The binder covered a patch of beta strands and flanking loops on a beta/gamma crystallin 'Greek key' domain-containing protein from Aspergillus.

Target sequence: MVRLAHAFVSLLGLSPFAMAQTIPQVTLWKDMYYEGDSVQVPADNHCHALSEFQPDLTRQVSSIQIPDGIQCYLTEWECLGIIDDADTKIIGSPGISSLYNVDFNNKLVNIACLTPA

Starting design, an 88-residue helical minibinder: NKMEKLEEKAIEAGFIRFNVLLHDMLKEKGVEEKEKKEKVAEKFQEFRNEFEEKVNKIESEKELKKYRRKAMKEAKELLEKLIEEVLQ

Here is the predicted structure of the unmutated complex.
């Protein structure tokens, strides 16, 4: 007596385009040289707290990949205040392989990535 | 309402772009002293307040886009003046 069981299929459609394709994505990496845990942040002209994302890489980012035409405003504090440059960095395409190079390793809390004006 | 949301987004994006412009111009002009940077930023805050007030009074998407471009030019001109004042 043989019982045929058909195991169906996990339909985990993990689309790399969960965001709309017209919104560029910036990739934040936990380790230098684009290694370790990562998260994508939309370049949508808005301030995003890293805590909005999974994984939450607040104060754990060491490298950033930025697509062409995008410039990102990085801060340890609030995006909308006028902030001393010691607490902020501005990084454009293609990003930075080590935030140690700008004394900002593991400091990122809020990011705003801007499309061209 | 749709227009209110567009205005909120415009204010947020505008403030971020103004902060980027401030940092870029301070670096370009060689302003490194914390006190001078803070003085420029403080005086520039009045411009940010004015921008927000004007955006909130705009009733059309077309005029909002036009004003945003004008405001970026005005911000640059104001920052040039403020930076020259602290470098004298």
């Amino acid at each position: 007596m043989v019982r045929l069981a058909h195991a169906f299929v996990s339909l985990l459609g993990l689309s790399p385009f969960a965001m709309a394709q017209t919104i560029p994505q910036v990739t934040l990496w936990k380790d230098m040289y684009y290694e370790g845990d990562s998260v994508q942040v939309p370049a949508d002209n808005h301030c995003h707290a890293l805590s909005e994302f999974q994984p939450d890489l607040t104060r754990q980012v060491s490298s950033i990949q930025i697509p062409d035409g995008i410039q990102c405003y990085l801060t340890e504090w609030e995006c909308l205040g006028i902030i001393d440059d010691a607490d902020t960095k501005i990084i454009g395409s293609p990003g930075i392989s080590s935030l140690y190079n700008v004394d900002f390793n593991n400091k990122l809390v809020n990011i705003a990535c801007l499309t061209p004006a | 309402n749709k227009m209110e949301k567009l205005e909120e987004k415009a204010i947020e994006a505008g403030f971020i772009r103004f902060n980027v412009l401030l940092h870029d111009m301070l670096k370009e002009k060689g302003v490194e002293e914390k006190e001078k940077k803070e003085k420029v930023a403080e005086k520039f805050q009045e411009f940010r307040n004015e921008f927000e007030e004007k955006v909130n009074k705009i009733e059309s998407e077309k005029e909002l886009k036009k004003y945003r471009r004008k405001a970026m030019k005005e911000a640059k001109e104001l920052l040039e003046k403020l930076i020259e004042e602290v470098l004298q």

On the target, Tyr73, Ile90, Ala112 and Leu114 formed a largely hydrophobic strand surface, bordered by loops carrying Asn45, His46, Leu80 and Ile82. The binder's first helix lay across this patch, with its second helix alongside. All structures were modeled, so every binding effect here is a prediction rather than a measurement. Each variant was built on, and compared with, the current lead, which was initially the starting design.

## Variant 1: Lys9Asn

When introduced into this binder, Lys9Asn had essentially no predicted effect on binding, and it was not kept. Both side chains rested against the target's His46 from the first helix, suggesting that this contact needed neither lysine's length nor its charge.

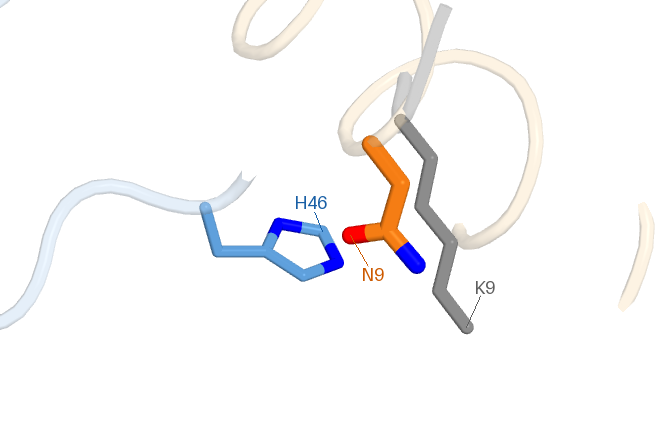
Lys9Asn beside His46, with the old side chain in gray, the new one in orange and target residues in blue. In every panel, a dashed line is a polar contact in that particular model; the description keeps to bonds found in a majority of the models.

## Variant 2: Asn19Ala

The predicted affinity conferred by Asn19Ala trailed that of the current lead. The binder's Asn19 had hydrogen-bonded to the backbone of the target's Gly81. Alanine has no side-chain group able to do this, and the variant could not be placed reliably on the target. The amide may have helped locate the helix against that loop.

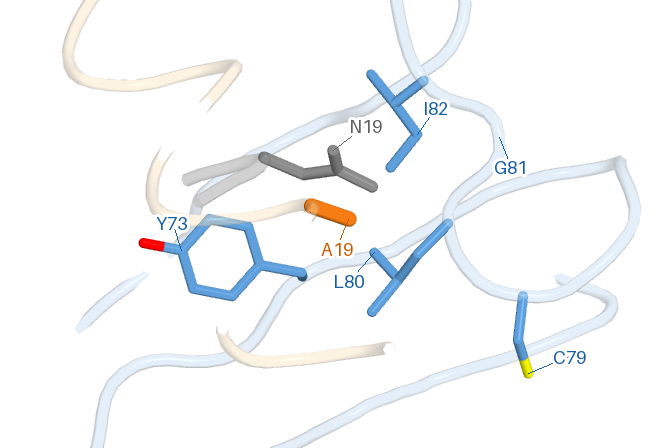
Asn19Ala with the target's Tyr73, Cys79, Leu80, Gly81 and Ile82.

## Variant 3: Val20Thr

For the Val20Thr variant, the computed strength of binding shrank. Valine had nestled against the target's Tyr73 and Ile90, whereas the threonine variant had no dependable binding mode. Threonine nearly matches valine in shape but swaps a methyl for a hydroxyl, so the likely cost was placing a polar group in a hydrophobic spot.

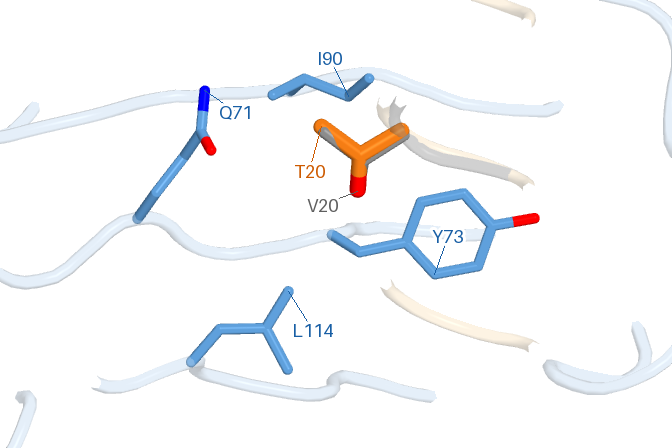
Val20Thr, overlaid on the earlier design's pose, with the target's Gln71, Tyr73, Ile90 and Leu114.

## Variant 4: Ala13Tyr/Ile16Trp/Gln45Met

Ala13Tyr/Ile16Trp/Gln45Met was predicted to impair binding. In the current lead, Ile16 sat among the target's Tyr73, Leu80, Ala112 and Leu114, while Ala13 grazed target Asn45 and Gln45 leaned on target Ile82. The variant's placement was uncertain. Two large aromatic rings may have crowded the first helix off the surface, though no single mutation could be blamed.

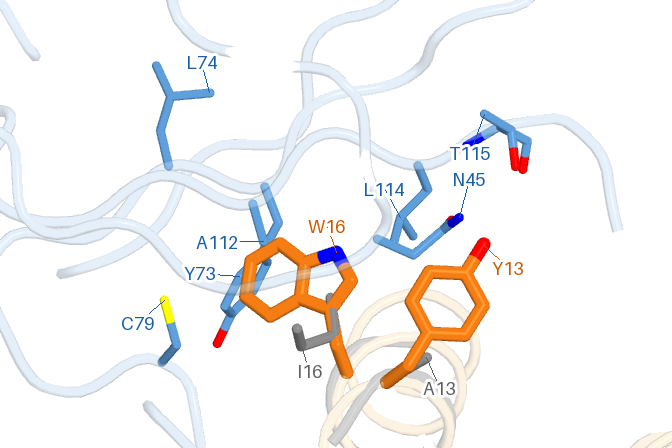
Ile16Trp and Ala13Tyr, overlaid on the earlier design's pose, with target residues including Asn45, Tyr73, Ala112 and Leu114.

## Variant 5: Ala13Glu

The modeled affinity conferred by Ala13Glu far exceeded that of the current lead, and this variant took its place. Alanine had hardly reached the target's Asn45, but glutamate lay against it. A longer, flexible, polar side chain plausibly suited this loop, although that contact alone hardly explained so large a gain, especially as the binder's Ile16 lost touch with target Leu80.

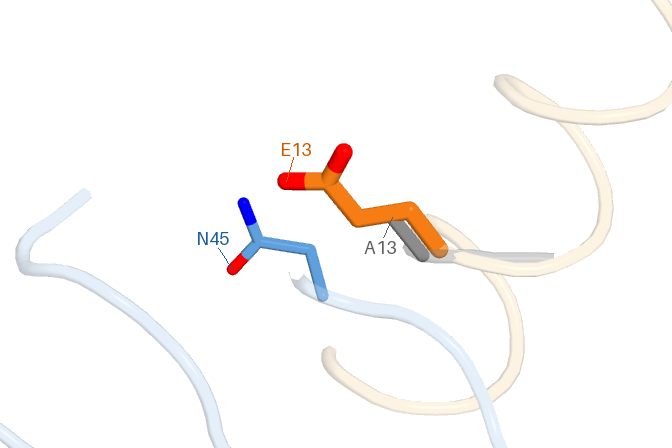
Ala13Glu beside the target's Asn45.

## Variant 6: Ala41Asn

For the Ala41Asn variant, the predicted strength of binding persisted, and the lead stayed as it was. On the second helix, alanine had brushed the target's Ile82, and asparagine brushed Ile83 as well. The binder's Asn19 and Arg48 lost their hydrogen bonds to the backbone of target Gly81 and Leu80, respectively, with no evident net cost.

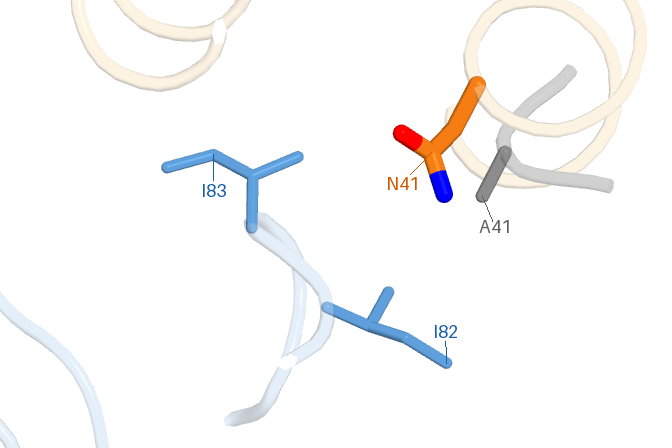
Ala41Asn near the target's Ile82 and Ile83.

## Variant 7: His23Ile

When introduced into this binder, His23Ile improved predicted binding, giving a new lead. Histidine had contacted the target's Ile90, while isoleucine engaged both Ile83 and Ile90, probably because a branched hydrocarbon matched these neighbors better than a polar ring. The binder's Ile16 regained target Leu80 and its Arg17 gained contact with target Ala117, although the bond from binder Asn19 to target Gly81 was lost.

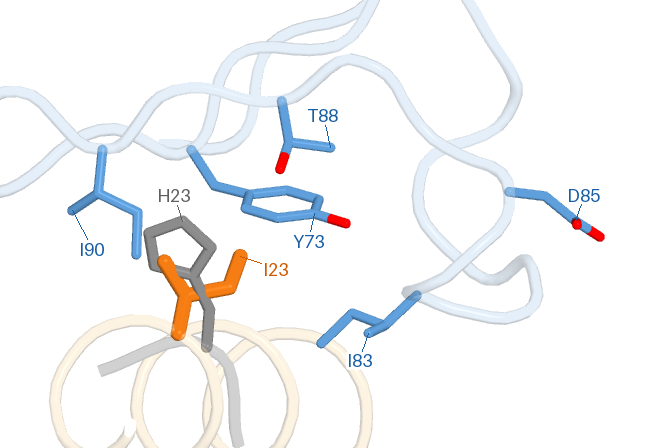
His23Ile with the target's Tyr73, Ile83, Asp85, Thr88 and Ile90.

## Variant 8: Glu53Lys

The expected affinity conferred by Glu53Lys roughly equaled that of the current lead, and the mutation was dropped. Neither side chain made lasting contact with the target from this second-helix position, which probably explained why even a charge reversal passed unnoticed.

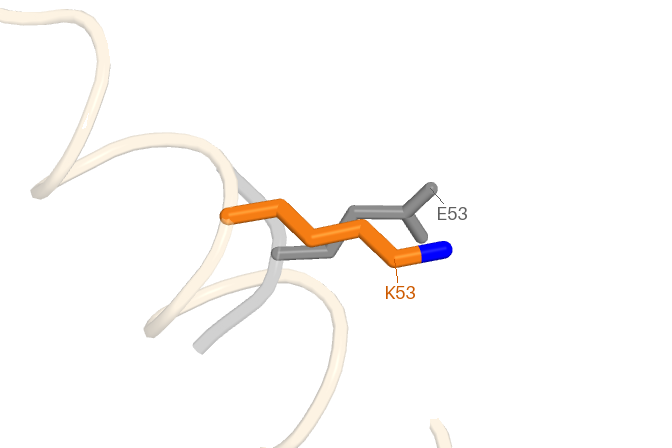
Glu53Lys, with no target residue close enough to be drawn.

## Variant 9: Glu12Gln/Glu13Val/Leu22Phe

For the Glu12Gln/Glu13Val/Leu22Phe variant, the computed strength of binding shrank sharply. The binder's Glu12 had hydrogen-bonded to the target's His46 and the backbone of Cys47, while also touching Leu80. Binder Glu13 had met target Asn45, and binder Leu22 had met target Ile83. No trustworthy complex emerged for the variant. Removing both carboxylates beside the Asn45 loop was a plausible cause, but the bulkier phenylalanine could also have contributed.

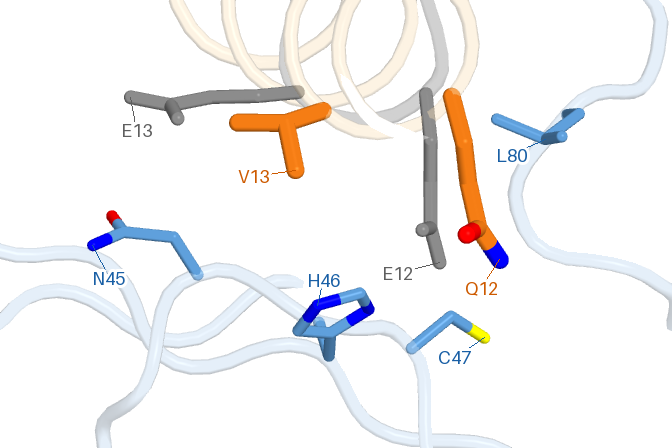
Glu12Gln and Glu13Val with the target's Asn45, His46, Cys47 and Leu80.

## Variant 10: Lys9Ala/Asn49Glu/Met72Leu

Lys9Ala/Asn49Glu/Met72Leu was predicted to improve binding, and all three mutations were carried forward. Alanine kept only a glancing contact with the target's His46, position 49 remained away from the target, and Leu72 on the third helix just reached target Ala117. The binder's Lys37 also settled against target Asp85. These small shifts did not clearly explain the gain or assign it to one mutation.

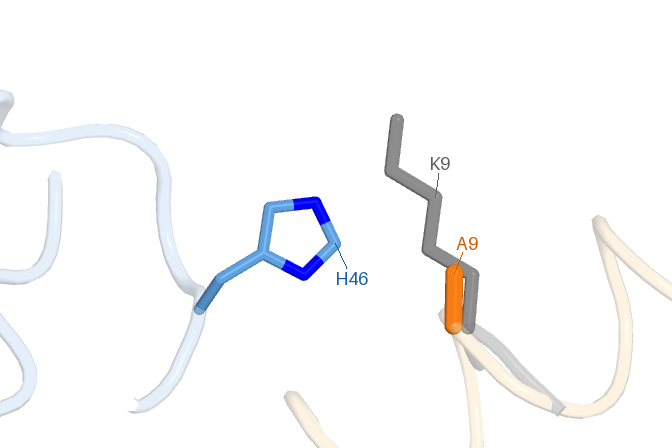
Lys9Ala beside the target's His46.

## Variant 11: Gln45Ile

The predicted affinity conferred by Gln45Ile was about equal to that of the current lead, which was retained. The binder's glutamine had only skimmed the target's Ile82, and isoleucine made fuller contact. Pairing these hydrophobic side chains brought no clear benefit, perhaps because they met at the rim of the interface.

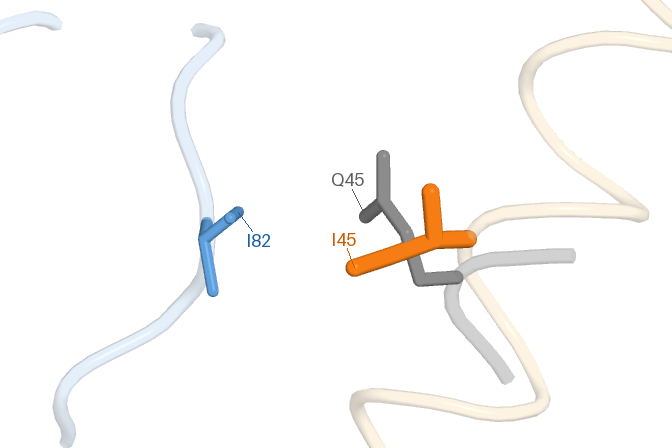
Gln45Ile beside the target's Ile82.

## Variant 12: Arg17Lys

For the Arg17Lys variant, the modeled strength of binding fell steeply. Arginine had hydrogen-bonded to the target's Asn45 and the backbone of Thr115 while lying along Leu114 and Ala117. Lysine managed only a faint touch on Leu114. The binder's Asn19 also lost a hydrogen bond to target Tyr73, and its Leu22 lost target Ile83. Since the charge was preserved, arginine's reach and its broad, hydrogen-bonding guanidinium group were probably what mattered.

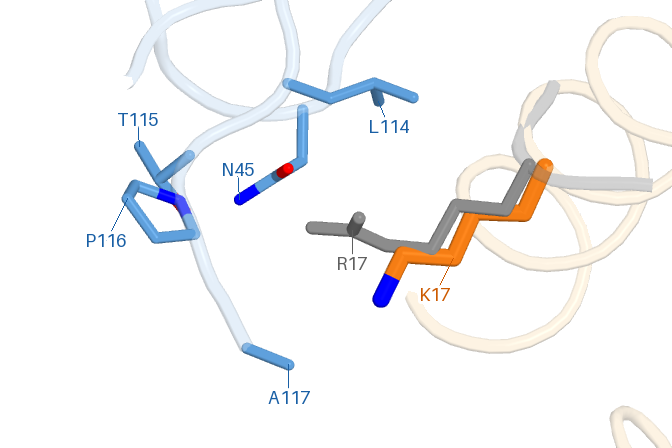
Arg17Lys with the target's Asn45, Leu114, Thr115, Pro116 and Ala117.

## Variant 13: Ile23Asp

When introduced into this binder, Ile23Asp severely impaired predicted binding. Isoleucine had rested against the target's Ile83 and Ile90, and with aspartate no convincing arrangement was found. A carboxylate is costly to shield from water among hydrophobic side chains, and the target's nearby Asp85 may have repelled it. This agreed with the earlier preference for isoleucine over histidine.

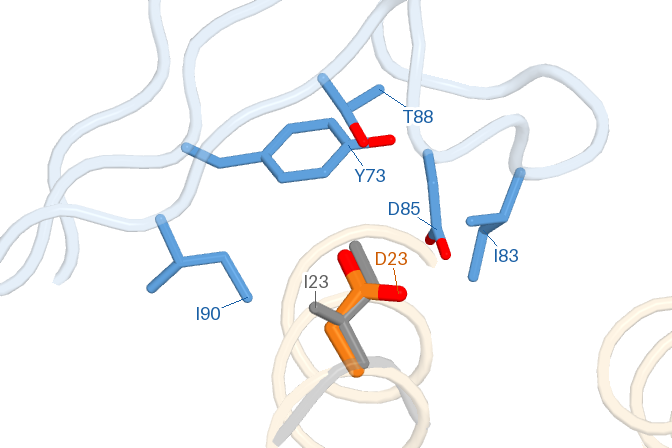
Ile23Asp, overlaid on the earlier design's pose, with the target's Tyr73, Ile83, Asp85, Thr88 and Ile90.

## Variant 14: Asp24Thr/Phe44Leu/Arg69Lys

The computed affinity conferred by Asp24Thr/Phe44Leu/Arg69Lys exceeded that of the current lead, and the variant replaced it. Aspartate had grazed the target's Gln71 and Ile90, while threonine grazed only Ile90. Leu44 newly brushed target Ile82, position 69 stayed clear of the target, and the binder's Leu22 lost target Ile83. Removing a charge near Ile90 may have helped, but the contacts gave no firm explanation and the mutations were not separated.

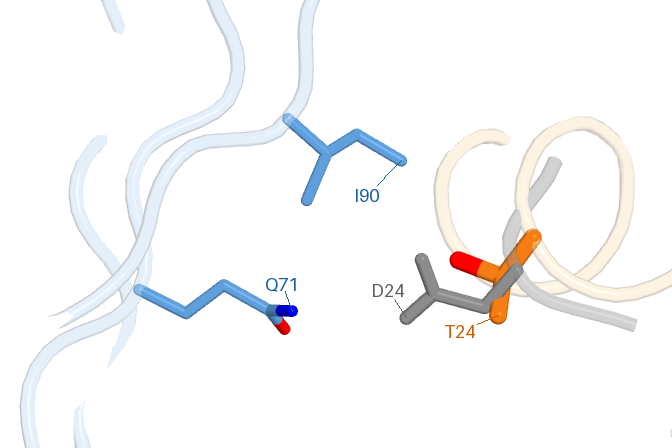
Asp24Thr near the target's Gln71 and Ile90.

## Variant 15: Glu13Lys/Ile23Ala/Arg48Ala

For the Glu13Lys/Ile23Ala/Arg48Ala variant, the predicted strength of binding shrank greatly, and its position on the target was unresolved. In the current lead, Glu13 had contacted target Asn45, and Ile23 had contacted target Tyr73, Asp85 and Ile90. The binder's Arg48 had bonded to the backbone of target Leu80 and lain against Ile82. The charge reversal and both truncations could each have cost something, in unknown shares.

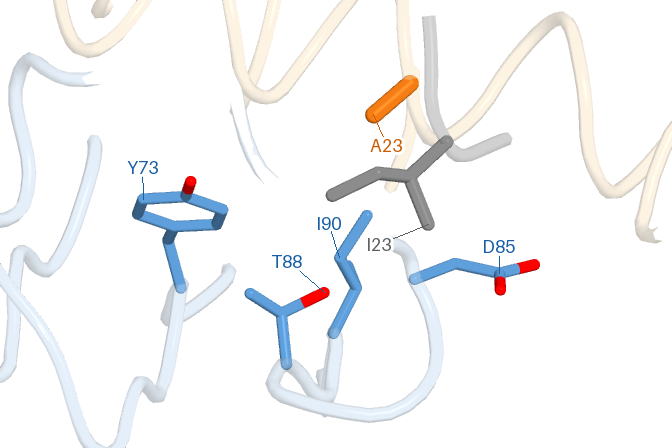
Ile23Ala, overlaid on the earlier design's pose, with the target's Tyr73, Asp85, Thr88 and Ile90.

## Variant 16: Glu12Asp/Ile16Leu/Leu72Ala

Glu12Asp/Ile16Leu/Leu72Ala was predicted to impair binding heavily. Aspartate, a methylene shorter than glutamate, lost the hydrogen bonds to the target's His46 and Cys47 and only skimmed Leu80. Leu16 kept isoleucine's partners and added target Cys79, while Ala72 gave up a marginal contact with target Ala117. The contacts pointed toward lost reach at position 12, though that mutation was never tested alone.

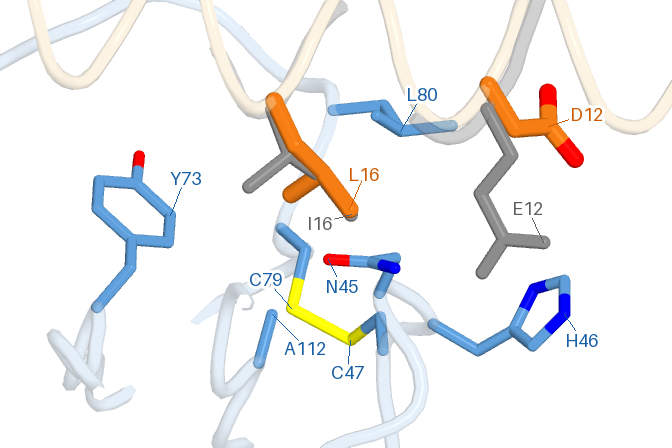
Ile16Leu and Glu12Asp with target residues including His46, Cys47, Tyr73, Cys79 and Leu80.

## Variant 17: Phe15Met

The expected affinity conferred by Phe15Met about matched that of the current lead, so phenylalanine stayed. Both side chains leaned on the target's Leu80 from the first helix. A flexible hydrophobic chain apparently covered that leucine as well as an aromatic ring did.

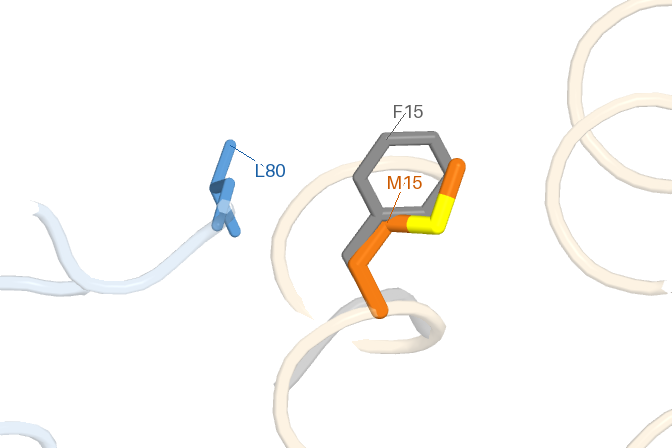
Phe15Met beside the target's Leu80.

## Variant 18: Gln45Ile

For Gln45Ile, now made on the newer lead, the modeled strength of binding again persisted, and the mutation was not adopted. This time the binder's glutamine already sat against the target's Ile82, and isoleucine did the same. Added hydrophobicity here thus offered no clear advantage in either background.

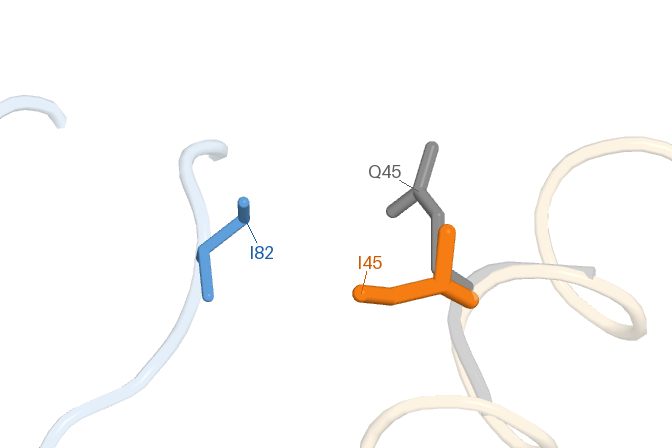
Gln45Ile next to the target's Ile82.

## Variant 19: Ala9Lys/Lys27Glu/Arg48Tyr

When introduced into this binder, Ala9Lys/Lys27Glu/Arg48Tyr greatly impaired predicted binding and left the docking uncertain. Ala9 had grazed the target's His46, Lys27 had lacked a consistent partner, and Arg48 had engaged the target's Leu80 backbone and Ile82. Earlier leads had accommodated lysine at position 9, so suspicion fell on the rigid tyrosine or on the charge reversal at position 27, without deciding between them.

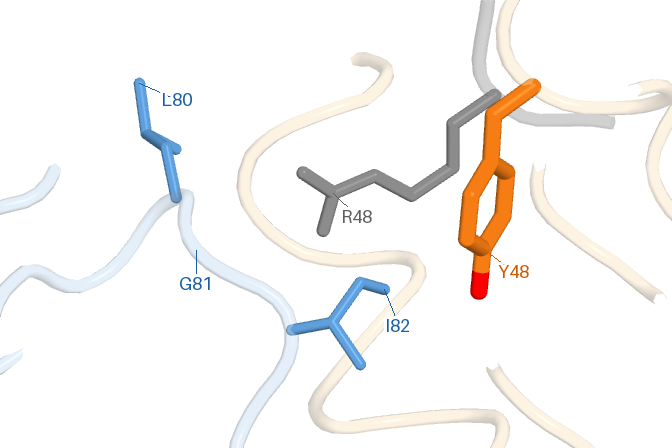
Arg48Tyr, overlaid on the earlier design's pose, with the target's Leu80, Gly81 and Ile82.

## What the target wanted

The best design was variant 14, which carried Lys9Ala/Ala13Glu/His23Ile/Asp24Thr/Phe44Leu/Asn49Glu/Arg69Lys/Met72Leu. Its interface was modeled with confidence, and it was predicted to bind far better than the starting design.

Final sequence: NKMEKLEEAAIEEGFIRFNVLLITMLKEKGVEEKEKKEKVAEKLQEFREEFEEKVNKIESEKELKKYRKKALKEAKELLEKLIEEVLQ

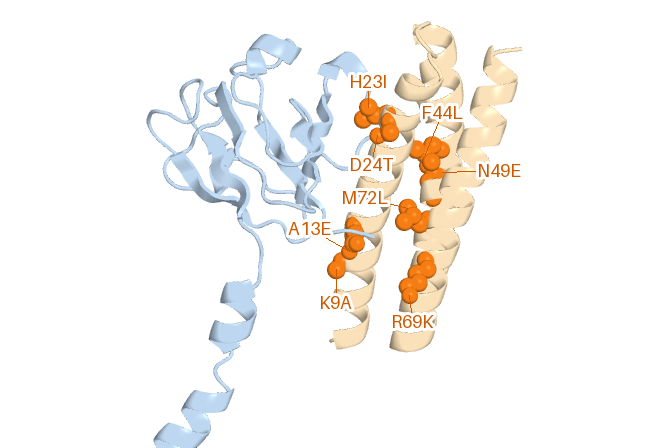
The final complex, with the target in pale blue, the binder in pale orange and side chains that differ from the start as orange spheres.

The predictions favored a hydrophobic stripe along the binder's first helix, with Ile16, Val20 and Ile23 covering the target's Tyr73, Ile90, Ala112 and Leu114. Single mutations supported nonpolar side chains at positions 20 and 23. Beside the stripe, phenylalanine or methionine at position 15 served to cover target Leu80.

Around this core, the predictions favored particular polar side chains on the binder: glutamate at position 13 against target Asn45, arginine at 17 bridging target Asn45 and Thr115, and asparagine at 19, which in the final model bonded to target Tyr73 and the backbone of Cys79 and Gly81. Binder Glu12 at target His46 and Cys47, and binder Arg48 at the Leu80 loop, also looked worth keeping, though they were changed only in combinations. The salt bridge from binder Lys37 to target Asp85 went untested, while binder positions 9, 41, 45 and 53 tolerated the single substitutions tried.

The models argued against polar or charged groups within the stripe, against trimming Asn19 to alanine, and against lysine as a stand-in for Arg17. Less certainly, they discouraged shortening Glu12 and placing bulky aromatics at binder positions 13 and 16.